Scientist: The target is the DUF2795 domain-containing protein from Haloferacales: MTEEIKLSRLETELETPSYPADREDLSRTYAGTTVLYADGEEDLGELIDRVPQSTFEDPEDLFLAVQNALPIEAVGEPGQSDGDA

The starting nanobody, numbered sequentially along its chain, is: QVQLQESGGGLVQPGGSLRLSCAASGRKFSRYDLGWFRQAPGKGREFVASISGDGSLTDYTDSVKGRFTISRDNAKNTMYLQMNNLKPEDTATYYCARLIVFSYPYLEEYYIHWGQGTQVTVSS

Colleague: All the structures and binding outcomes here are computed predictions, not measurements.

Scientist: The first step is R27Y+I100V, in the binder's CDR1 and CDR3. Is it predicted to enhance binding?

Colleague: The starting binder has no reliable pose, so what R27 and I100 touch is unknown. No, predicted binding falls. The variant can't be placed reliably either, leaving no contacts to explain why. The start remains our template, the best design so far.

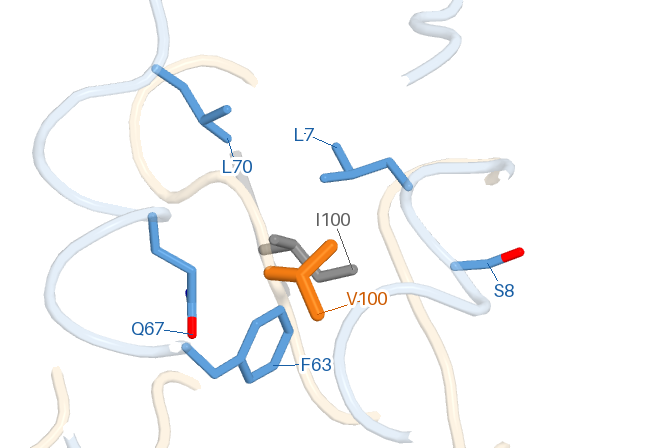
I100V near target L7, F63 and Q67, with the old side chain gray, the new one orange and target residues blue. The close-ups each come from a single predicted structure, whose polar contacts are dashed; the text follows the consensus of the predictions, so the two can differ.

Scientist: Does I100P+Y110I+I112T, at three CDR3 positions with unknown contacts, make a better or a worse binder?

Colleague: A worse one, by prediction, and the pose stays uncertain. Proline may constrain the loop unfavorably, but its effect can't be separated from the other changes.

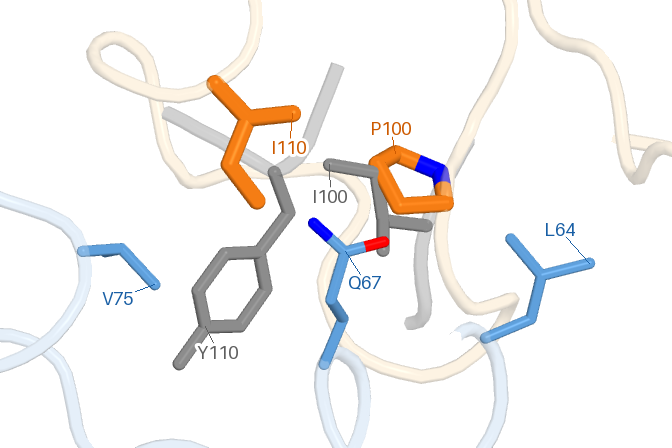
I100P and Y110I near target L64, Q67 and V75, with the old binder laid onto the new pose.

Scientist: Would you expect I112Y alone, again with no known contacts to go on, to help engage the target?

Colleague: No, it should hinder engagement. No dependable pose emerges, so poor tolerance of a bulky ring here is only a guess.

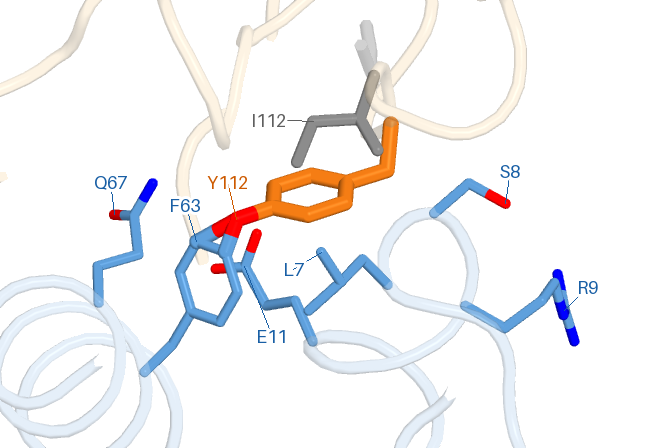
I112Y with target L7, S8, E11 and F63.

Scientist: V101, in CDR3, also has no established partners. Does V101Y lose affinity?

Colleague: No, it gains predicted affinity and becomes the template. There is now a credible pose, in which Y101 rests against target L7, Y37 and L70 and hydrogen-bonds to D39 and the backbone of P71. Tyrosine probably suits this spot because its ring covers nonpolar surface while its hydroxyl reaches polar partners.

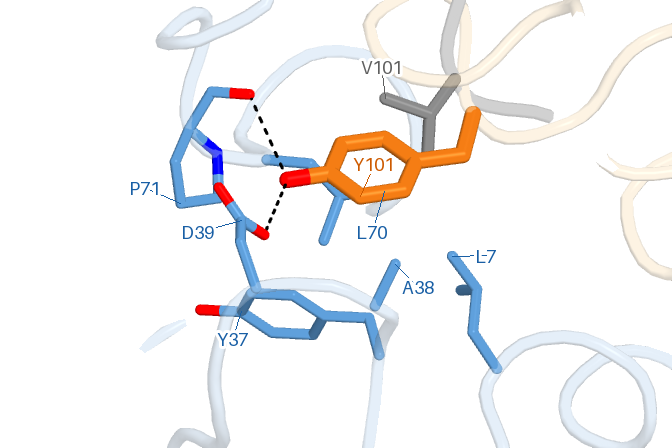
V101Y among target L7, Y37, D39, L70 and P71.

Scientist: In CDR3, I100 lies against target L7 and F63, while S103 grazes P71, I72, E73 and V75. Would I100Y+S103W outcompete the template?

Colleague: No, it is predicted to lose by a wide margin, and the pose becomes unreliable. Two larger rings flanking Y101 may crowd the interface, though either could be responsible.

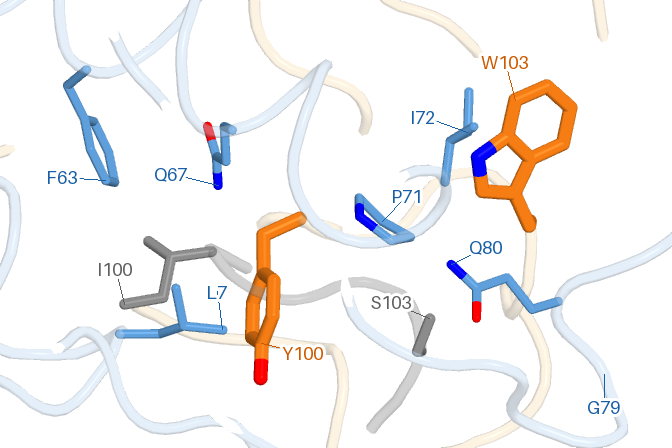
I100Y and S103W with target L7, F63, P71 and I72.

Scientist: K28, in CDR1, forms salt bridges with target D58 and D61 and touches E60, while Y101 has the contacts you described. Does K28Y+Y101L reduce affinity?

Colleague: Yes, predicted affinity drops sharply, and the binder no longer has a clear placement. The pair removes both a positive charge facing acidic residues and the ring and hydroxyl at 101. Either loss could plausibly account for it.

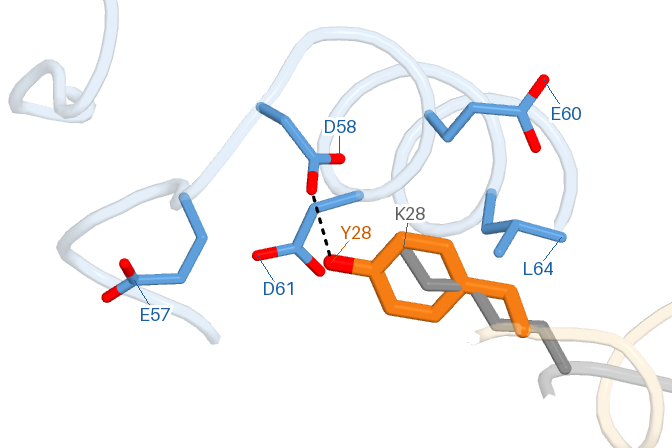
K28Y beside target E57, D58, E60 and D61.

Scientist: In CDR3, R98 pairs with target E60, leans on F63 and hydrogen-bonds to Q67. Y104 covers target A38 and D39, and Y110 contacts L7, Y37 and A38, bonding to the A38 backbone. Does R98Q+Y104N+Y110F enhance binding?

Colleague: No, modelled binding weakens. Q98 only brushes target F63, L64 and Q67, and N104 has no lasting contact. F110 keeps L7 and A38 but, lacking a hydroxyl, loses the backbone bond. With so much lost together, no single change can be blamed.

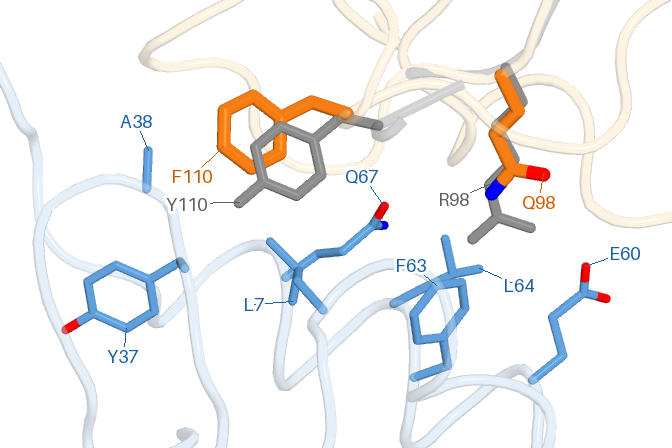
Y110F and R98Q with target L7, Y37, A38, E60, F63 and Q67.

Scientist: R31, in CDR1, makes a salt bridge with target D61 and lies on L64, while F102, in CDR3, has no stable partner. Is R31K+F102D a better or a worse binder?

Colleague: A worse one, in the prediction. K31 keeps L64 but loses the salt bridge, although binder I112 picks up target S8. Lysine's shorter reach may matter, as may putting aspartate near an acidic target.

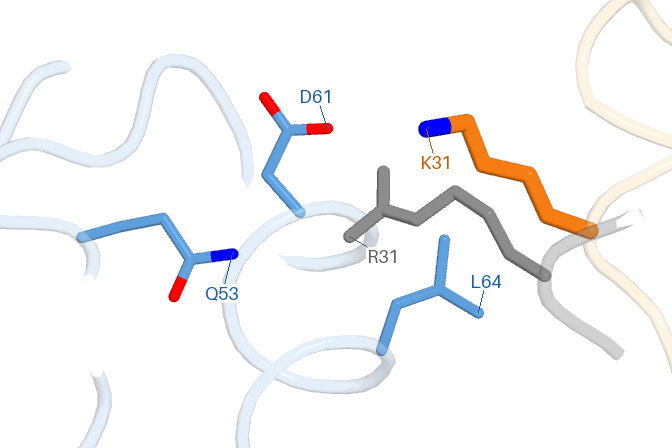
R31K with target Q53, D61 and L64.

Scientist: Would you expect Y104R, replacing the ring on target A38 and D39, to help engagement?

Colleague: No, it should hinder it. R104 forms salt bridges with target D39 and E73, binder R98 gains one with E11, and I112 meets S8. However, Y101 loses its hydrogen bond to D39. Arginine may compete for that carboxylate, so added salt bridges need not be a net gain.

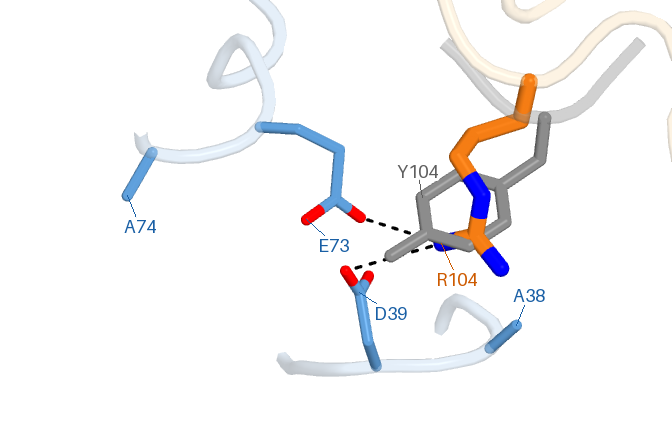
Y104R with target A38, D39 and E73.

Scientist: K28 pairs with target D58 and D61 and touches E60, while D59, in CDR2, makes no consistent contact. Does K28R+D59N lose affinity?

Colleague: No, computed affinity rises, and both changes join the template. The pose shifts, with R28 bridging to target E57 and D58 and lying along E60, D61 and L64. N59 just skims target Q80. Arginine's broad charged group may suit this acidic patch, but removing the negative charge at 59 could also help.

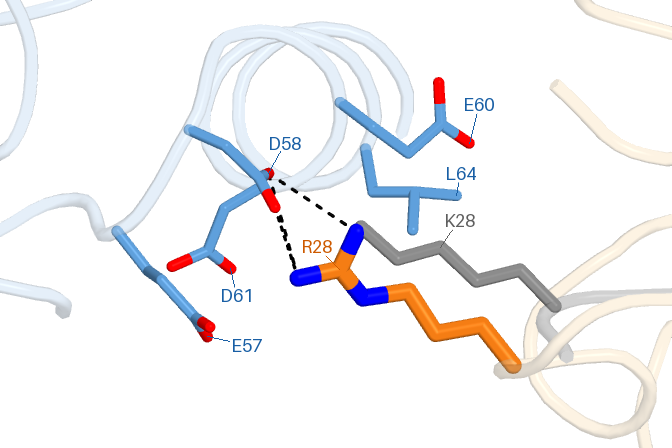
K28R with target E57, D58, E60, D61 and L64.

Scientist: Neither G53, in CDR2, nor F102 stays in touch with the target. Would G53S+F102W outcompete the template?

Colleague: Plausibly not; they are predicted to be evenly matched, so the template stays. Neither new residue holds a contact, which probably explains the indifference.

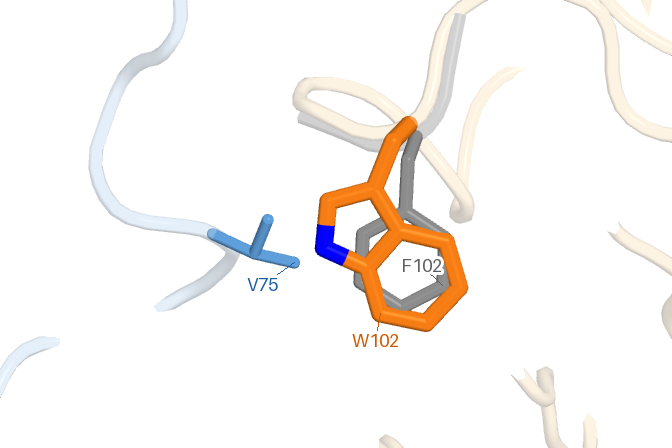
F102W with target V75.

Scientist: R28 spans that acidic patch, and N59 skims target Q80. Does R28I+N59M reduce affinity?

Colleague: Yes, the predicted loss is large. I28 has no persistent contact. M59 settles against target E77 and binder L99 gains a backbone hydrogen bond to Q67, without making up the difference. Losing the salt bridges at 28 is the likeliest cause, though it isn't isolated.

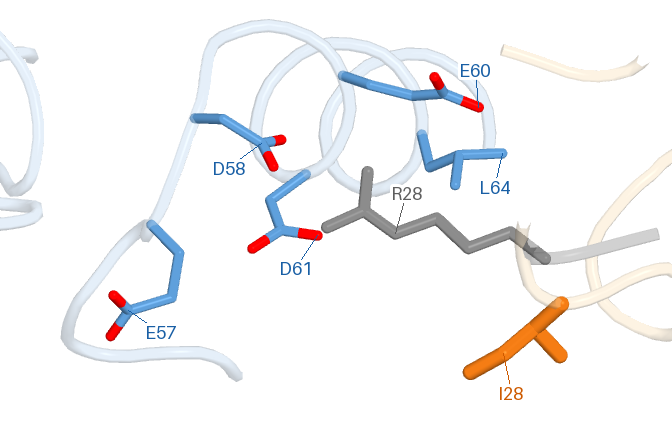
R28I with target E57, D58, E60, D61 and L64.

Scientist: Does N59S alone, at that light contact with target Q80, enhance binding?

Colleague: No, predicted binding is about the same, and the template keeps N59. S59 makes no regular contact, suggesting that touching Q80 is worth little.

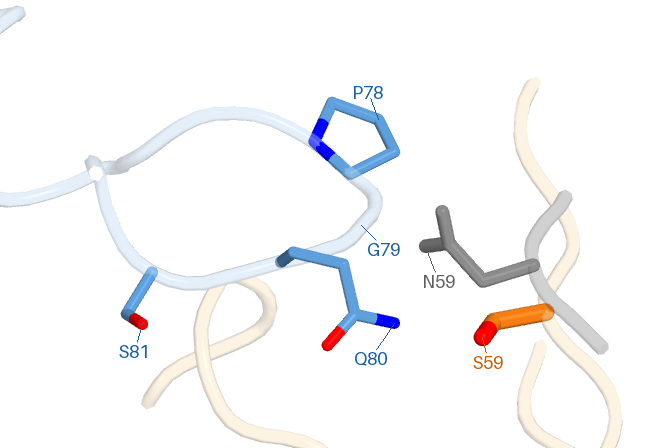
N59S near target P78, G79, Q80 and S81.

Scientist: With F102 lacking a partner and Y104 on target A38 and D39, does F102W+Y104S make a better or a worse binder?

Colleague: A worse one, as modelled. W102 grazes target I72 and V75, and S104 hardly reaches A38 and D39. Binder R28 gains a salt bridge to E60 but leaves L64, and R98 gains one to E11 but loses its bond to Q67. I100 meets target S8, while I112 leaves F63. Since F102W looks harmless alongside G53S, serine is the likelier cost in this setting.

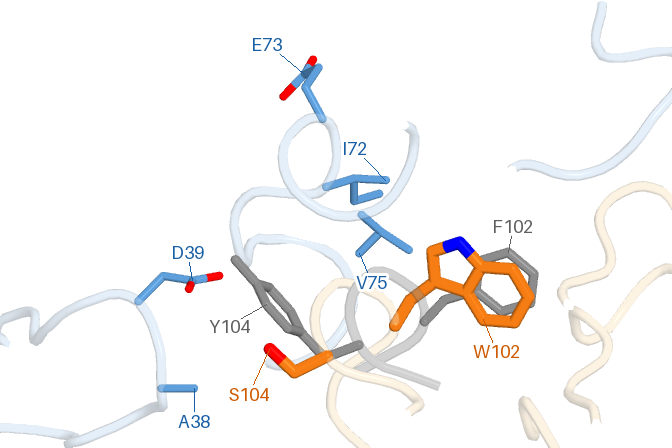
Y104S and F102W with target A38, D39, I72 and V75.

Scientist: Y104L+Y106D replaces the same ring and a CDR3 neighbor that lightly touches target V75 and G79. Would you expect it to help?

Colleague: No, it should hinder engagement. L104 only brushes target A38, and D106 holds no contact. The pose shifts: binder R28, R98 and I100 gain the same contacts as in the previous step, and I112 again leaves F63. Thinner packing or the added negative charge could be responsible.

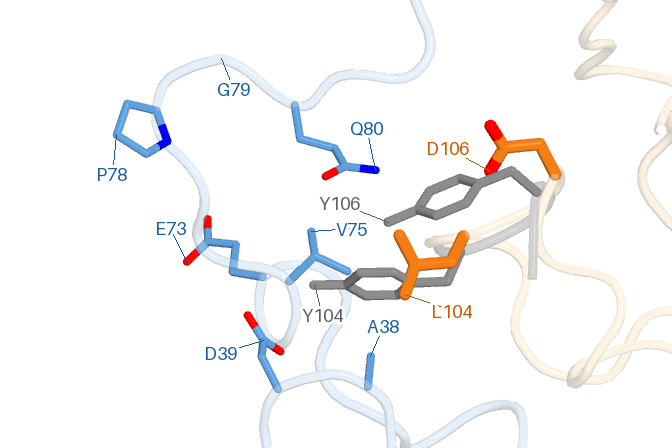
Y104L and Y106D with target A38, D39, V75 and G79.

Scientist: R98 holds target E60, F63 and Q67, and Y106 sits at the edge of V75 and G79. Would R98Q+Y106R outcompete the template?

Colleague: Plausibly not; the prediction puts them level, and the template stands. Q98 merely skims target F63, L64 and Q67, while R106 rests on P78. In a shifted pose, binder R28 trades packing on E60 for a salt bridge, and I100 reaches S8. These gains may offset the loss, or R98 may matter less than its contacts suggest.

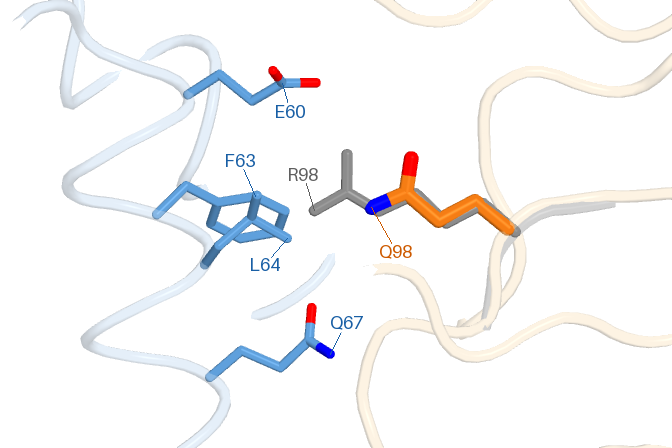
R98Q with target E60, F63, L64 and Q67.

Scientist: F102 has no partner, Y104 covers target A38 and D39, and I112 rests on F63. Does F102W+Y104S+I112V reduce affinity?

Colleague: No, it raises predicted affinity, and all three changes are kept. W102 grazes target V75, S104 grazes A38, and V112 has no lasting contact. Binder D33 gains a hydrogen bond to Q67. R28 gains a salt bridge to E60 while losing its packing on E60 and L64, and R98 gains one to E11 while leaving F63.

Because F102W+Y104S alone does worse, I112V makes the difference in this background. The smaller valine may let the loops settle differently, but its own contacts don't explain the gain.

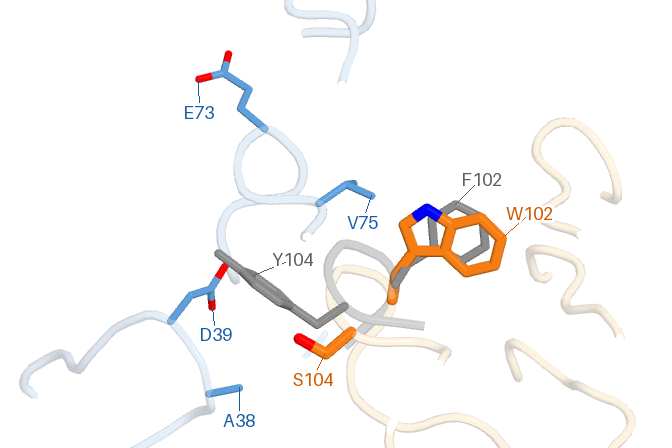
Y104S and F102W with target A38, D39, E73 and V75.

Scientist: Which design is best overall?

Colleague: That one, carrying K28R+D59N+V101Y+F102W+Y104S+I112V. It is predicted to bind far better than the start, with a confidently modelled interface: QVQLQESGGGLVQPGGSLRLSCAASGRRFSRYDLGWFRQAPGKGREFVASISGDGSLTNYTDSVKGRFTISRDNAKNTMYLQMNNLKPEDTATYYCARLIYWSSPYLEEYYVHWGQGTQVTVSS

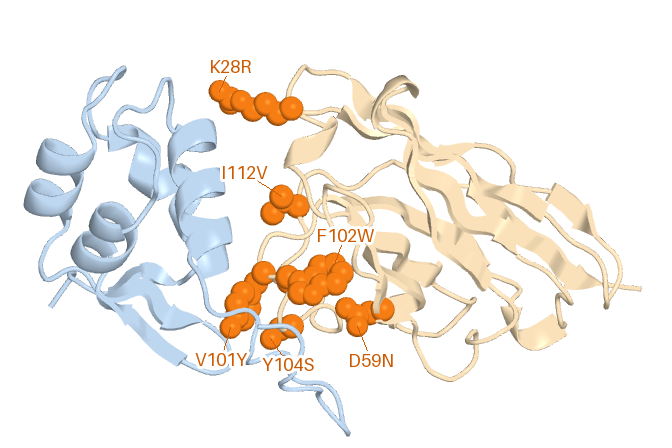
The whole final complex, with the target pale blue, the binder pale orange and side chains that differ from the start as orange spheres.

Scientist: So what does this target want from a binder?

Colleague: The predictions favor a positively charged CDR1 facing the target's acidic stretch. Binder R27 and R28 pair with E57 and D58, R28 also with E60, and R31 with D61, while Y32 hydrogen-bonds to E60. Binder D33 and the L99 backbone bond to target Q67. R98 bridges to E11 and E60, though glutamine there is tolerated alongside Y106R.

In CDR3, they most clearly favor tyrosine at 101, covering target L7, Y37 and L70 and bonding to D39. Around it sit I100 on target F63, a small serine at 103 bonding to the P71 backbone, and Y110 on L7, Y37 and A38. Valine at 112 is favored together with W102 and S104, but is untested alone.

They argue against arginine at 104, tyrosine at 112, and giving up Y104 while I112 remains. On the weaker evidence of combined changes, they also advise against stripping positive charge from CDR1, putting large rings at 100 and 103, and adding aspartate at 102 or 106.